# Designing a minibinder for a PaaX-like protein

The target is a bacterial protein with the central Cas2-like domain of PaaX-like transcriptional repressors. Its site comprises two helical stretches and the loops beside them.

Target sequence: MDYKKGQLFISLTKEGREKAKKYDIDFLEIKKPKKWDRKWRILIFDIADKHRVKREALRGKIKELGLFQLQKSVWICPYEFFKEVAVMRDFFGLSNEEMQIITATSIENDHDARIFFNLKS

Starting minibinder, 89 residues: MEKVSFDLEKFKKYLREKVGKDIEFEIEKQKKEDRINLAIMYKDNPKFEKVALEYLKKFAKKEELAGLYVSIFNDKGRGVHIIIKPLNN

The predicted pose of the binder on its target:
């Protein structure tokens, strides 16, 4: 069986496998910077009900990435994850209108999110 | 370039035969340009993921599929997301 998690690859060098992990949906990881810029990245999505199983798959992946849920389709993270969103958008076949990132300087009620991400006031 | 088609009913029959005829699952298939997307949600069962992946990997290898994008996850949200495509020879 000639494949690896996320993609079928053969004869990849160790270096090639590490690069493939970066673009692999199953190995996505949001990098934590040394210092938080005190901005929130809000991931929003709106996927039609006829694609309910796809929507649930996406929601599960977003949770696995460690984002904090504000609403069913509204999730936040204090760190940049544009590359990860691009990978997810491609994997699930989503348009920009179906999934977007908003960067905000503040959110009215972010106390639980700060606790979740272990951030100081 | 040959058109690849995925027989969803044949796949469902295989799952019922190998995992159990009373298993509960939902599959959404979406064909996009040069690939096939499958989203598969199943009621938690220890055999399902392995059995489904064995079928899909064999299908992709046999058909020389351009790309099969698969999410397989249980009703508790745990699962895998993979891209199965022909080996680059």
């Amino acid at each position: 069986m000639d494949y690896k998690k996320g993609q079928l690859f053969i004869s990849l060098t160790k270096e090639g496998r590490e690069k493939a992990k970066k673009y692999d949906i199953d190995f996505l990881e949001i990098k934590k910077p040394k210092k938080w810029d005190r901005k929130w990245r809000i991931l929003i999505f709106d996927i039609a009900d006829k694609h309910r199983v796809k929507r649930e798959a996406l929601r599960g992946k977003i949770k696995e990435l460690g984002l904090f849920q504000l609403q069913k389709s509204v999730w936040i993270c204090p760190y940049e994850f544009f590359k990860e969103v691009a990978v997810m958008r491609d994997f699930f076949g989503l348009s920009n209108e179906e999934m977007q990132i908003i960067t905000a300087t503040s959110i009215e009620n972010d106390h639980d999110a700060r606790i979740f991400f272990n951030l100081k006031s | 370039m040959e058109k690849v088609s995925f027989d969803l009913e044949k796949f469902k029959k295989y799952l019922r035969e190998k995992v159990g005829k009373d298993i509960e699952f939902e599959i959404e298939k979406q064909k996009k340009e040069d690939r096939i997307n499958l989203a598969i949600m199943y009621k938690d069962n220890p055999k399902f993921e392995k059995v489904a992946l064995e079928y899909l990997k064999k299908f992709a290898k046999k058909e020389e599929l351009a790309g099969l994008y698969v999410s397989i996850f249980n009703d508790k949200g745990r699962g895998v997301h993979i891209i199965i495509k022909p080996l680059n020879n």

The target's helices contribute residues between R52 and E64, along with D90 to F92, and its loops add I25, D26, K50, H51 and G93. All structures and outcomes here come from computation, not experiment. Every mutation is in the binder, and each mutant is compared with the parent, the best design so far.

## The binder's strands and second helix

Q: Will E28L+Y69R let the binder engage the target more strongly in the model?

A: No, far less strongly, and no reliable pose is predicted. In the parent, E28 on strand 1 lies against target H51 and V53 and hydrogen-bonds to the backbone of R52, V53 and K54. Leucine's side chain cannot make those bonds. Arginine, meanwhile, puts a charge where Y69 on strand 3 meets the nonpolar target F91. Either change could be responsible.

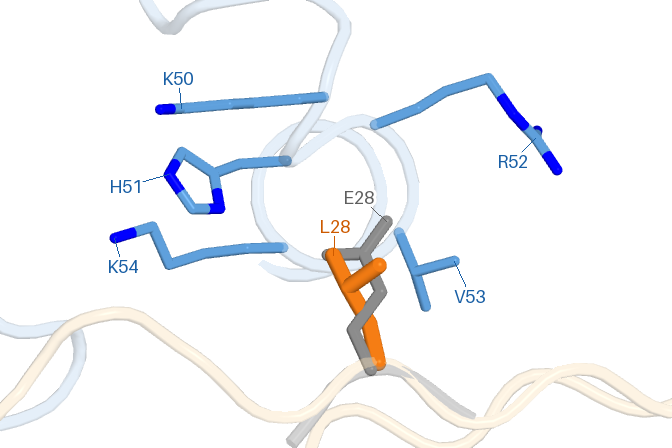
E28L overlaid on the parent's pose near target K50 to K54, with the old side chain gray, the new one orange and target residues blue. Each close-up shows one of several predicted models, with close polar atoms joined by dashes; the text goes by what most predictions agree on, which may be fewer bonds.

Q: Is K57W+Y69I predicted to reduce binding to the target?

A: Yes, sharply, leaving no dependable pose. Binder K57, on helix 2, has no lasting target contact to lose. Isoleucine keeps position 69 nonpolar but removes the ring lying against target F91, so shape may matter there, though the bulky tryptophan could also interfere.

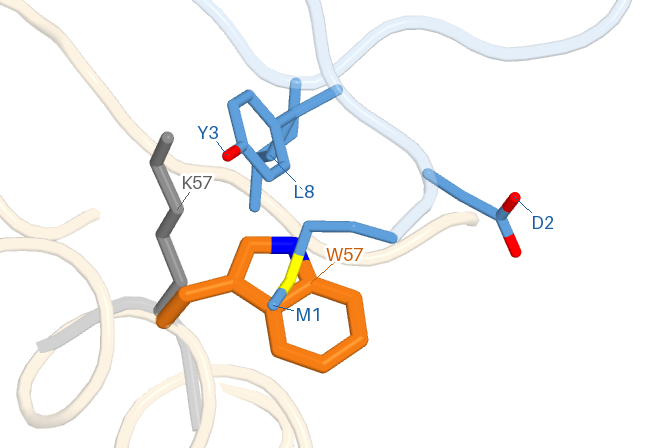
K57W overlaid on the parent's pose, with target M1, D2, Y3 and L8.

Q: Does K61V+V80A strengthen the binder's modelled hold on the target?

A: No, predicted binding gets much weaker, and the pose is uncertain. Binder K61 on helix 2 makes no regular contact, and V80 on strand 4 only grazes target D26. The contacts do not explain this result.

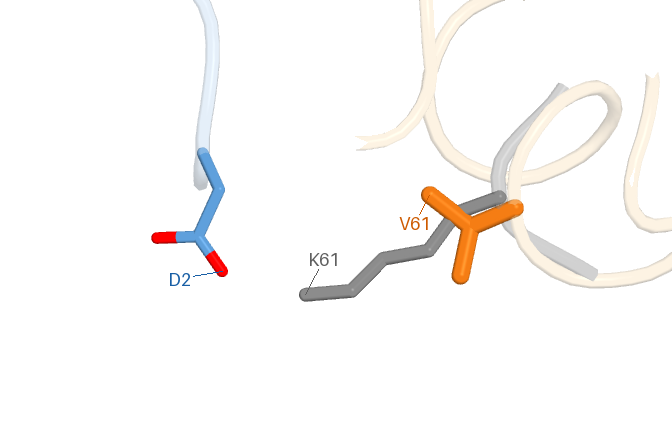
Binder K61V overlaid on the parent's pose, with target D2.

Q: Does predicted binding get worse or better with Q30E+I82Q?

A: Better, most likely. On strand 1, Q30's hydrogen bond to target K54 becomes a salt bridge from E30. Glutamate has much the same reach as glutamine and adds a complementary charge. On strand 4, position 82 brushes target I25 and F91 both before and after, with Q82 also brushing D26. The salt bridge is the likelier cause, although neither mutation is tested alone. This mutant becomes the parent.

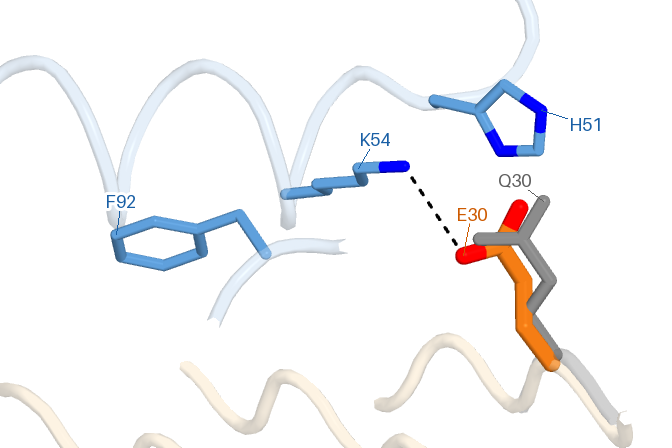
Q30E with target H51, K54 and F92.

## The center of the sheet

Q: Will S71F+K85Q give stronger predicted engagement of the target?

A: No, far weaker, and the model cannot place the binder with confidence. S71 on strand 3 lightly touches target A57, F91 and F92, and a phenyl ring may be too large for that space. Binder K85 sits in a loop without a consistent target contact.

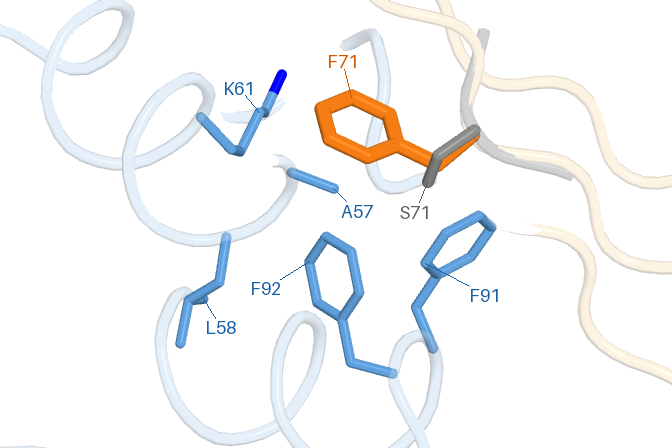
S71F overlaid on the parent's pose, with target A57, L58, K61, F91 and F92.

Q: Does I40M+F73M reduce computed binding?

A: Yes, greatly, and the binder shifts position. F73 on strand 3 rests against target V53, E56 and A57, whereas M73 keeps only A57. A flexible chain probably covers this helix surface less well than a flat ring. Position 40 on strand 2 just grazes target V53 with either residue.

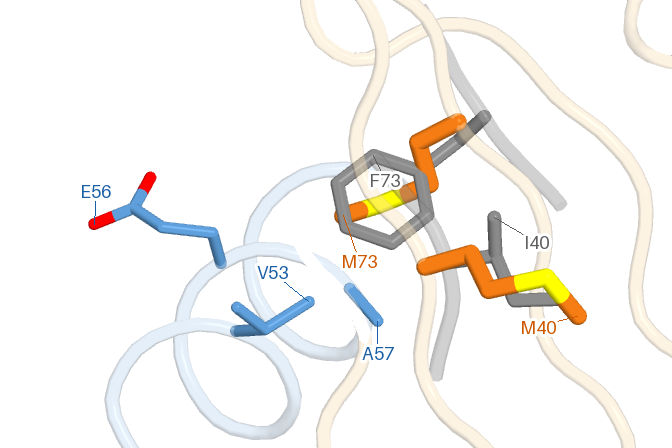
F73M and I40M with target V53, E56 and A57.

Q: Is F73Y+H81F expected to strengthen the binder's hold?

A: No, predicted binding gets much weaker. Y73 meets target G60 instead of V53, E56 and A57, perhaps because its added hydroxyl does not fit the old position. On strand 4, F81 retains histidine's packing against target I25, A57, K61, F91 and F92, but the backbone hydrogen bond to D26 goes. Binder N37 also loses its bond to the backbone of target F91.

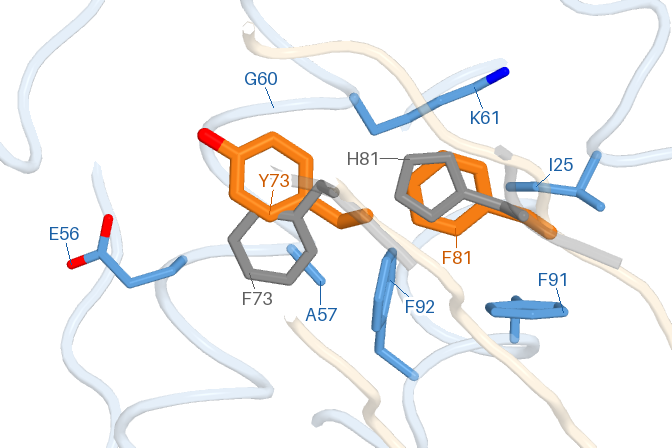
H81F and F73Y with target I25, E56, A57, G60, K61, F91 and F92.

Q: Is binding modelled as worse or better with E26K+H81F?

A: Much worse, most likely, with a displaced pose. E26 on strand 1 forms a salt bridge with target R52, while K26 carries the same charge as that arginine and merely brushes V53. F81 keeps all of histidine's contacts this time, yet binder N37 again loses its bond to target F91. The charge reversal is a plausible cause, but both H81F mutants fare badly, so that mutation remains suspect too.

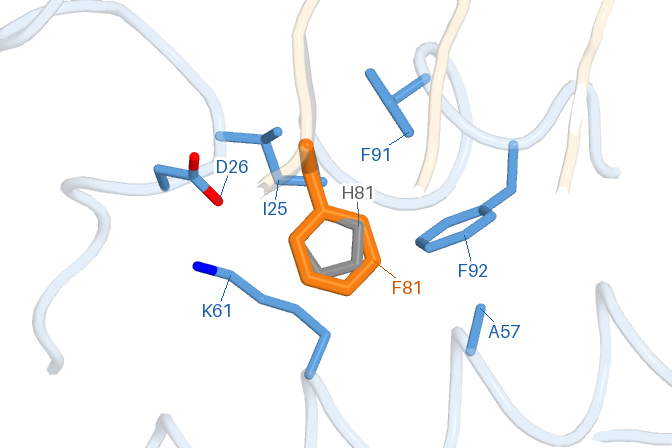
H81F with target I25, D26, A57, K61, F91 and F92, the parent overlaid on the mutant's pose.

## The contacts along the two target helices

Q: Will R35M+K85W let the binder engage more strongly in the prediction?

A: No, far less strongly, and the pose moves. R35 on strand 2 hydrogen-bonds to the backbone of target D90 and F91. Methionine has no side-chain donor for those carbonyls and instead lies against target K19. Loop position 85 still has no lasting contact, so the lost arginine bonds are the more likely explanation.

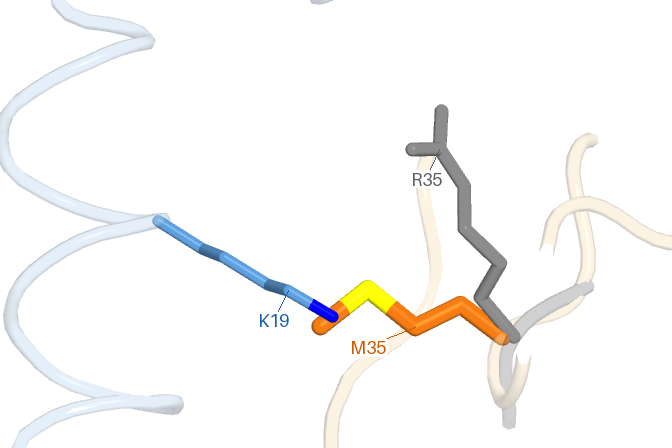
R35M with target K19, the parent overlaid on the mutant's pose.

Q: Is V70M+F73M predicted to reduce binding?

A: Yes, severely, and no trustworthy pose emerges. V70 on strand 3 has only slight contact with target F91. F73M again removes the ring covering target V53, E56 and A57. Its poor showing with different partners points toward position 73, without isolating it.

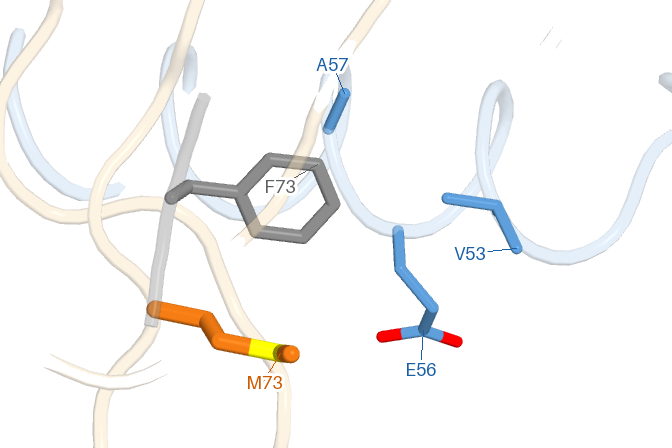
F73M overlaid on the parent's pose, with target V53, E56 and A57.

Q: Does E28L+Y69E strengthen the computed hold on the target?

A: No, predicted binding gets far weaker, with no settled pose. Leucine again removes the group that bonds to the backbone of target R52 to K54, and glutamate replaces the ring against target F91 with a charge. Neither sign of charge at position 69 succeeds, but both come with E28L, which could account for the losses itself.

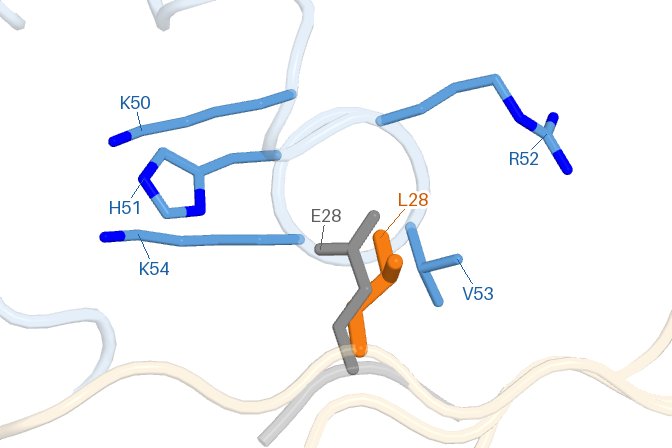
E28L overlaid on the parent's pose, with target K50, H51, R52, V53 and K54.

Q: Should we expect worse or better binding from Y69F+F73W?

A: Much worse, most likely, and the predicted pose is unreliable. Both positions stay aromatic, but the ring on target F91 loses its hydroxyl and the ring on target V53, E56 and A57 grows. Tryptophan may crowd the helix, or the hydroxyl may have a role that the contacts do not reveal.

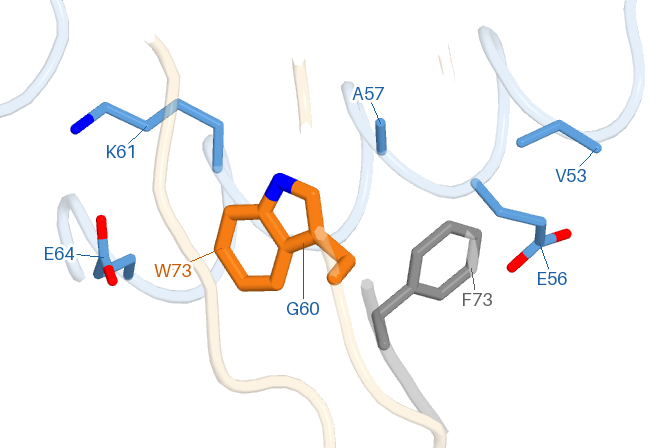
F73W with target V53, E56, A57, G60, K61 and E64.

## Strands 1 to 3 and the region around target V53

Q: Will E28L+S71I make modelled engagement stronger?

A: No, far weaker, with no credible pose. Y69 is intact here, but E28's bonds to the target backbone are again impossible. Those residues begin a helix, where exposed amide groups suit a carboxylate. Isoleucine may also crowd target A57, F91 and F92, as suspected for phenylalanine at position 71.

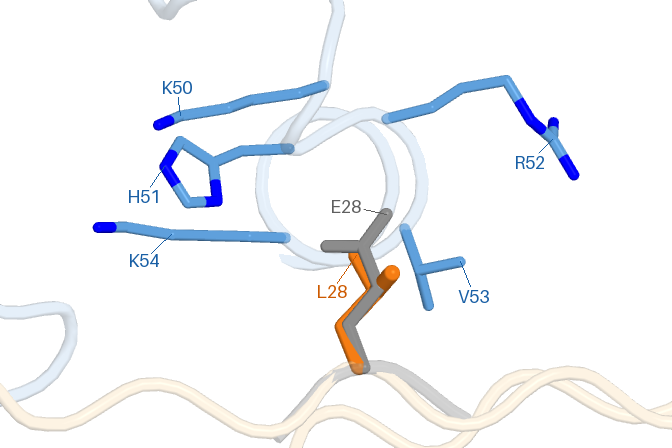
E28L overlaid on the parent's pose beside target K50 to K54.

Q: Does K32L+A39M reduce predicted binding?

A: No, it increases it. On strand 2, M39 lies against target V53 and K54 as alanine does, and its longer nonpolar chain probably fills the space better. On strand 1, L32 grazes target G93 just as lysine does, while removing a positive charge that lies near target K54 in the starting design. Either could help.

Elsewhere, binder E28 gains a hydrogen bond to target H51 and gives up the one to R52's backbone. Binder M41 now meets target E56, and binder H81 leaves target K61. This mutant becomes the parent.

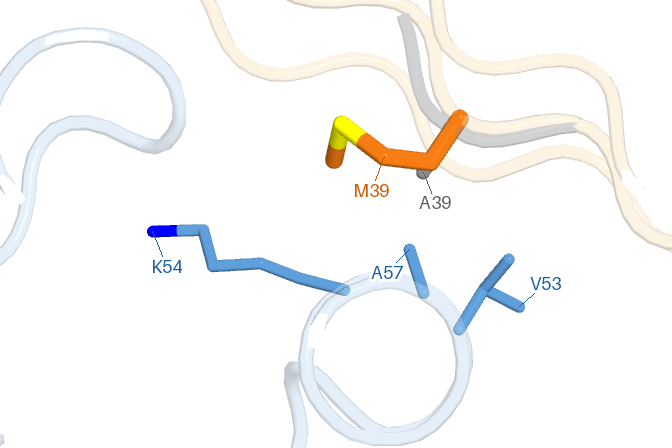
A39M with target V53, K54 and A57.

Q: Is E28K+F73I predicted to strengthen the binder's hold?

A: No, modelled binding gets much weaker, and the binder has no well-defined placement. Lysine cannot accept E28's hydrogen bonds from the target backbone at V53 and K54, and it brings positive charge to an already basic patch. Isoleucine removes the flat ring from target V53, E56 and A57. Both changes plausibly hurt.

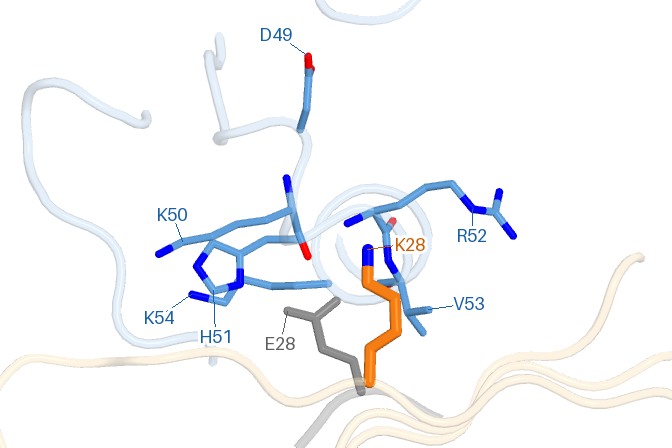
E28K overlaid on the parent's pose, with target D49 to K54.

Q: Does computed binding get worse or better with E26G+N37Q?

A: Much worse, most likely. Glycine gives up the salt bridge to target R52 and may loosen strand 1. On strand 2, the longer Q37 bonds to the backbone of target F91, where the parent's N37 uses F92. Binder E28 regains R52's backbone and M39 reaches target F92, but the E28 bond to H51 goes, as does the packing of binder M41 on E56 and binder H81 on F92. As with E26K, the missing salt bridge is a reasonable suspect.

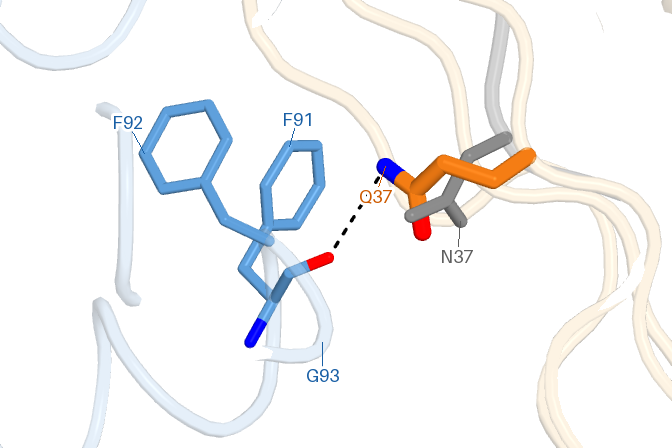
N37Q with target F91, F92 and G93.

## The whole interface

The best design carries Q30E+K32L+A39M+I82Q. It has a confidently modelled interface and is predicted to bind better than the starting design.

Final sequence: MEKVSFDLEKFKKYLREKVGKDIEFEIEKEKLEDRINLMIMYKDNPKFEKVALEYLKKFAKKEELAGLYVSIFNDKGRGVHQIIKPLNN

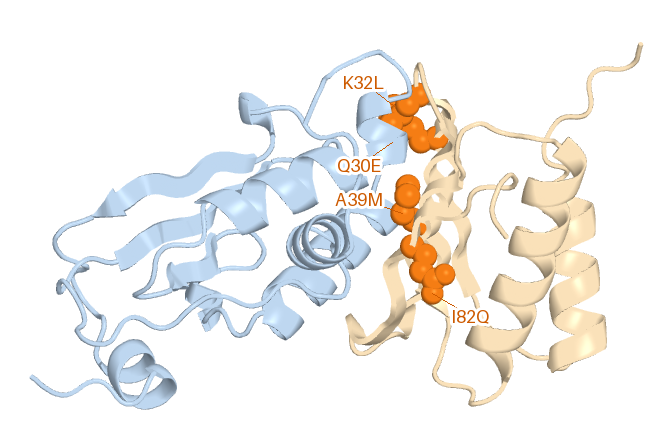
The final complex, with the target pale blue, the binder pale orange and side chains that differ from the start as orange spheres.

Because the mutations come in pairs, the preferences at individual positions are inferences. The predictions favor an acidic strand 1 facing the target's basic patch: E26 paired with R52, E28 bonded to H51 and the backbone of V53 and K54, and E30 paired with K54. They also favor the hydrogen-bond donors R35 and N37 against the target backbone from D90 to F92.

Between these polar contacts, the models favor closely fitted packing. Binder M39, M41 and F73 cover the target helix from V53 to A57, while binder Y69, H81 and I83 gather around target F91, with H81 also reaching I25, D26 and F92.

The predictions argue against removing or reversing the charges at binder positions 26 and 28, losing the donor at 35, or enlarging S71. They also favor leaving Y69, F73 and H81 as they are, since even the mutants with similar rings in their place are predicted to bind far more weakly.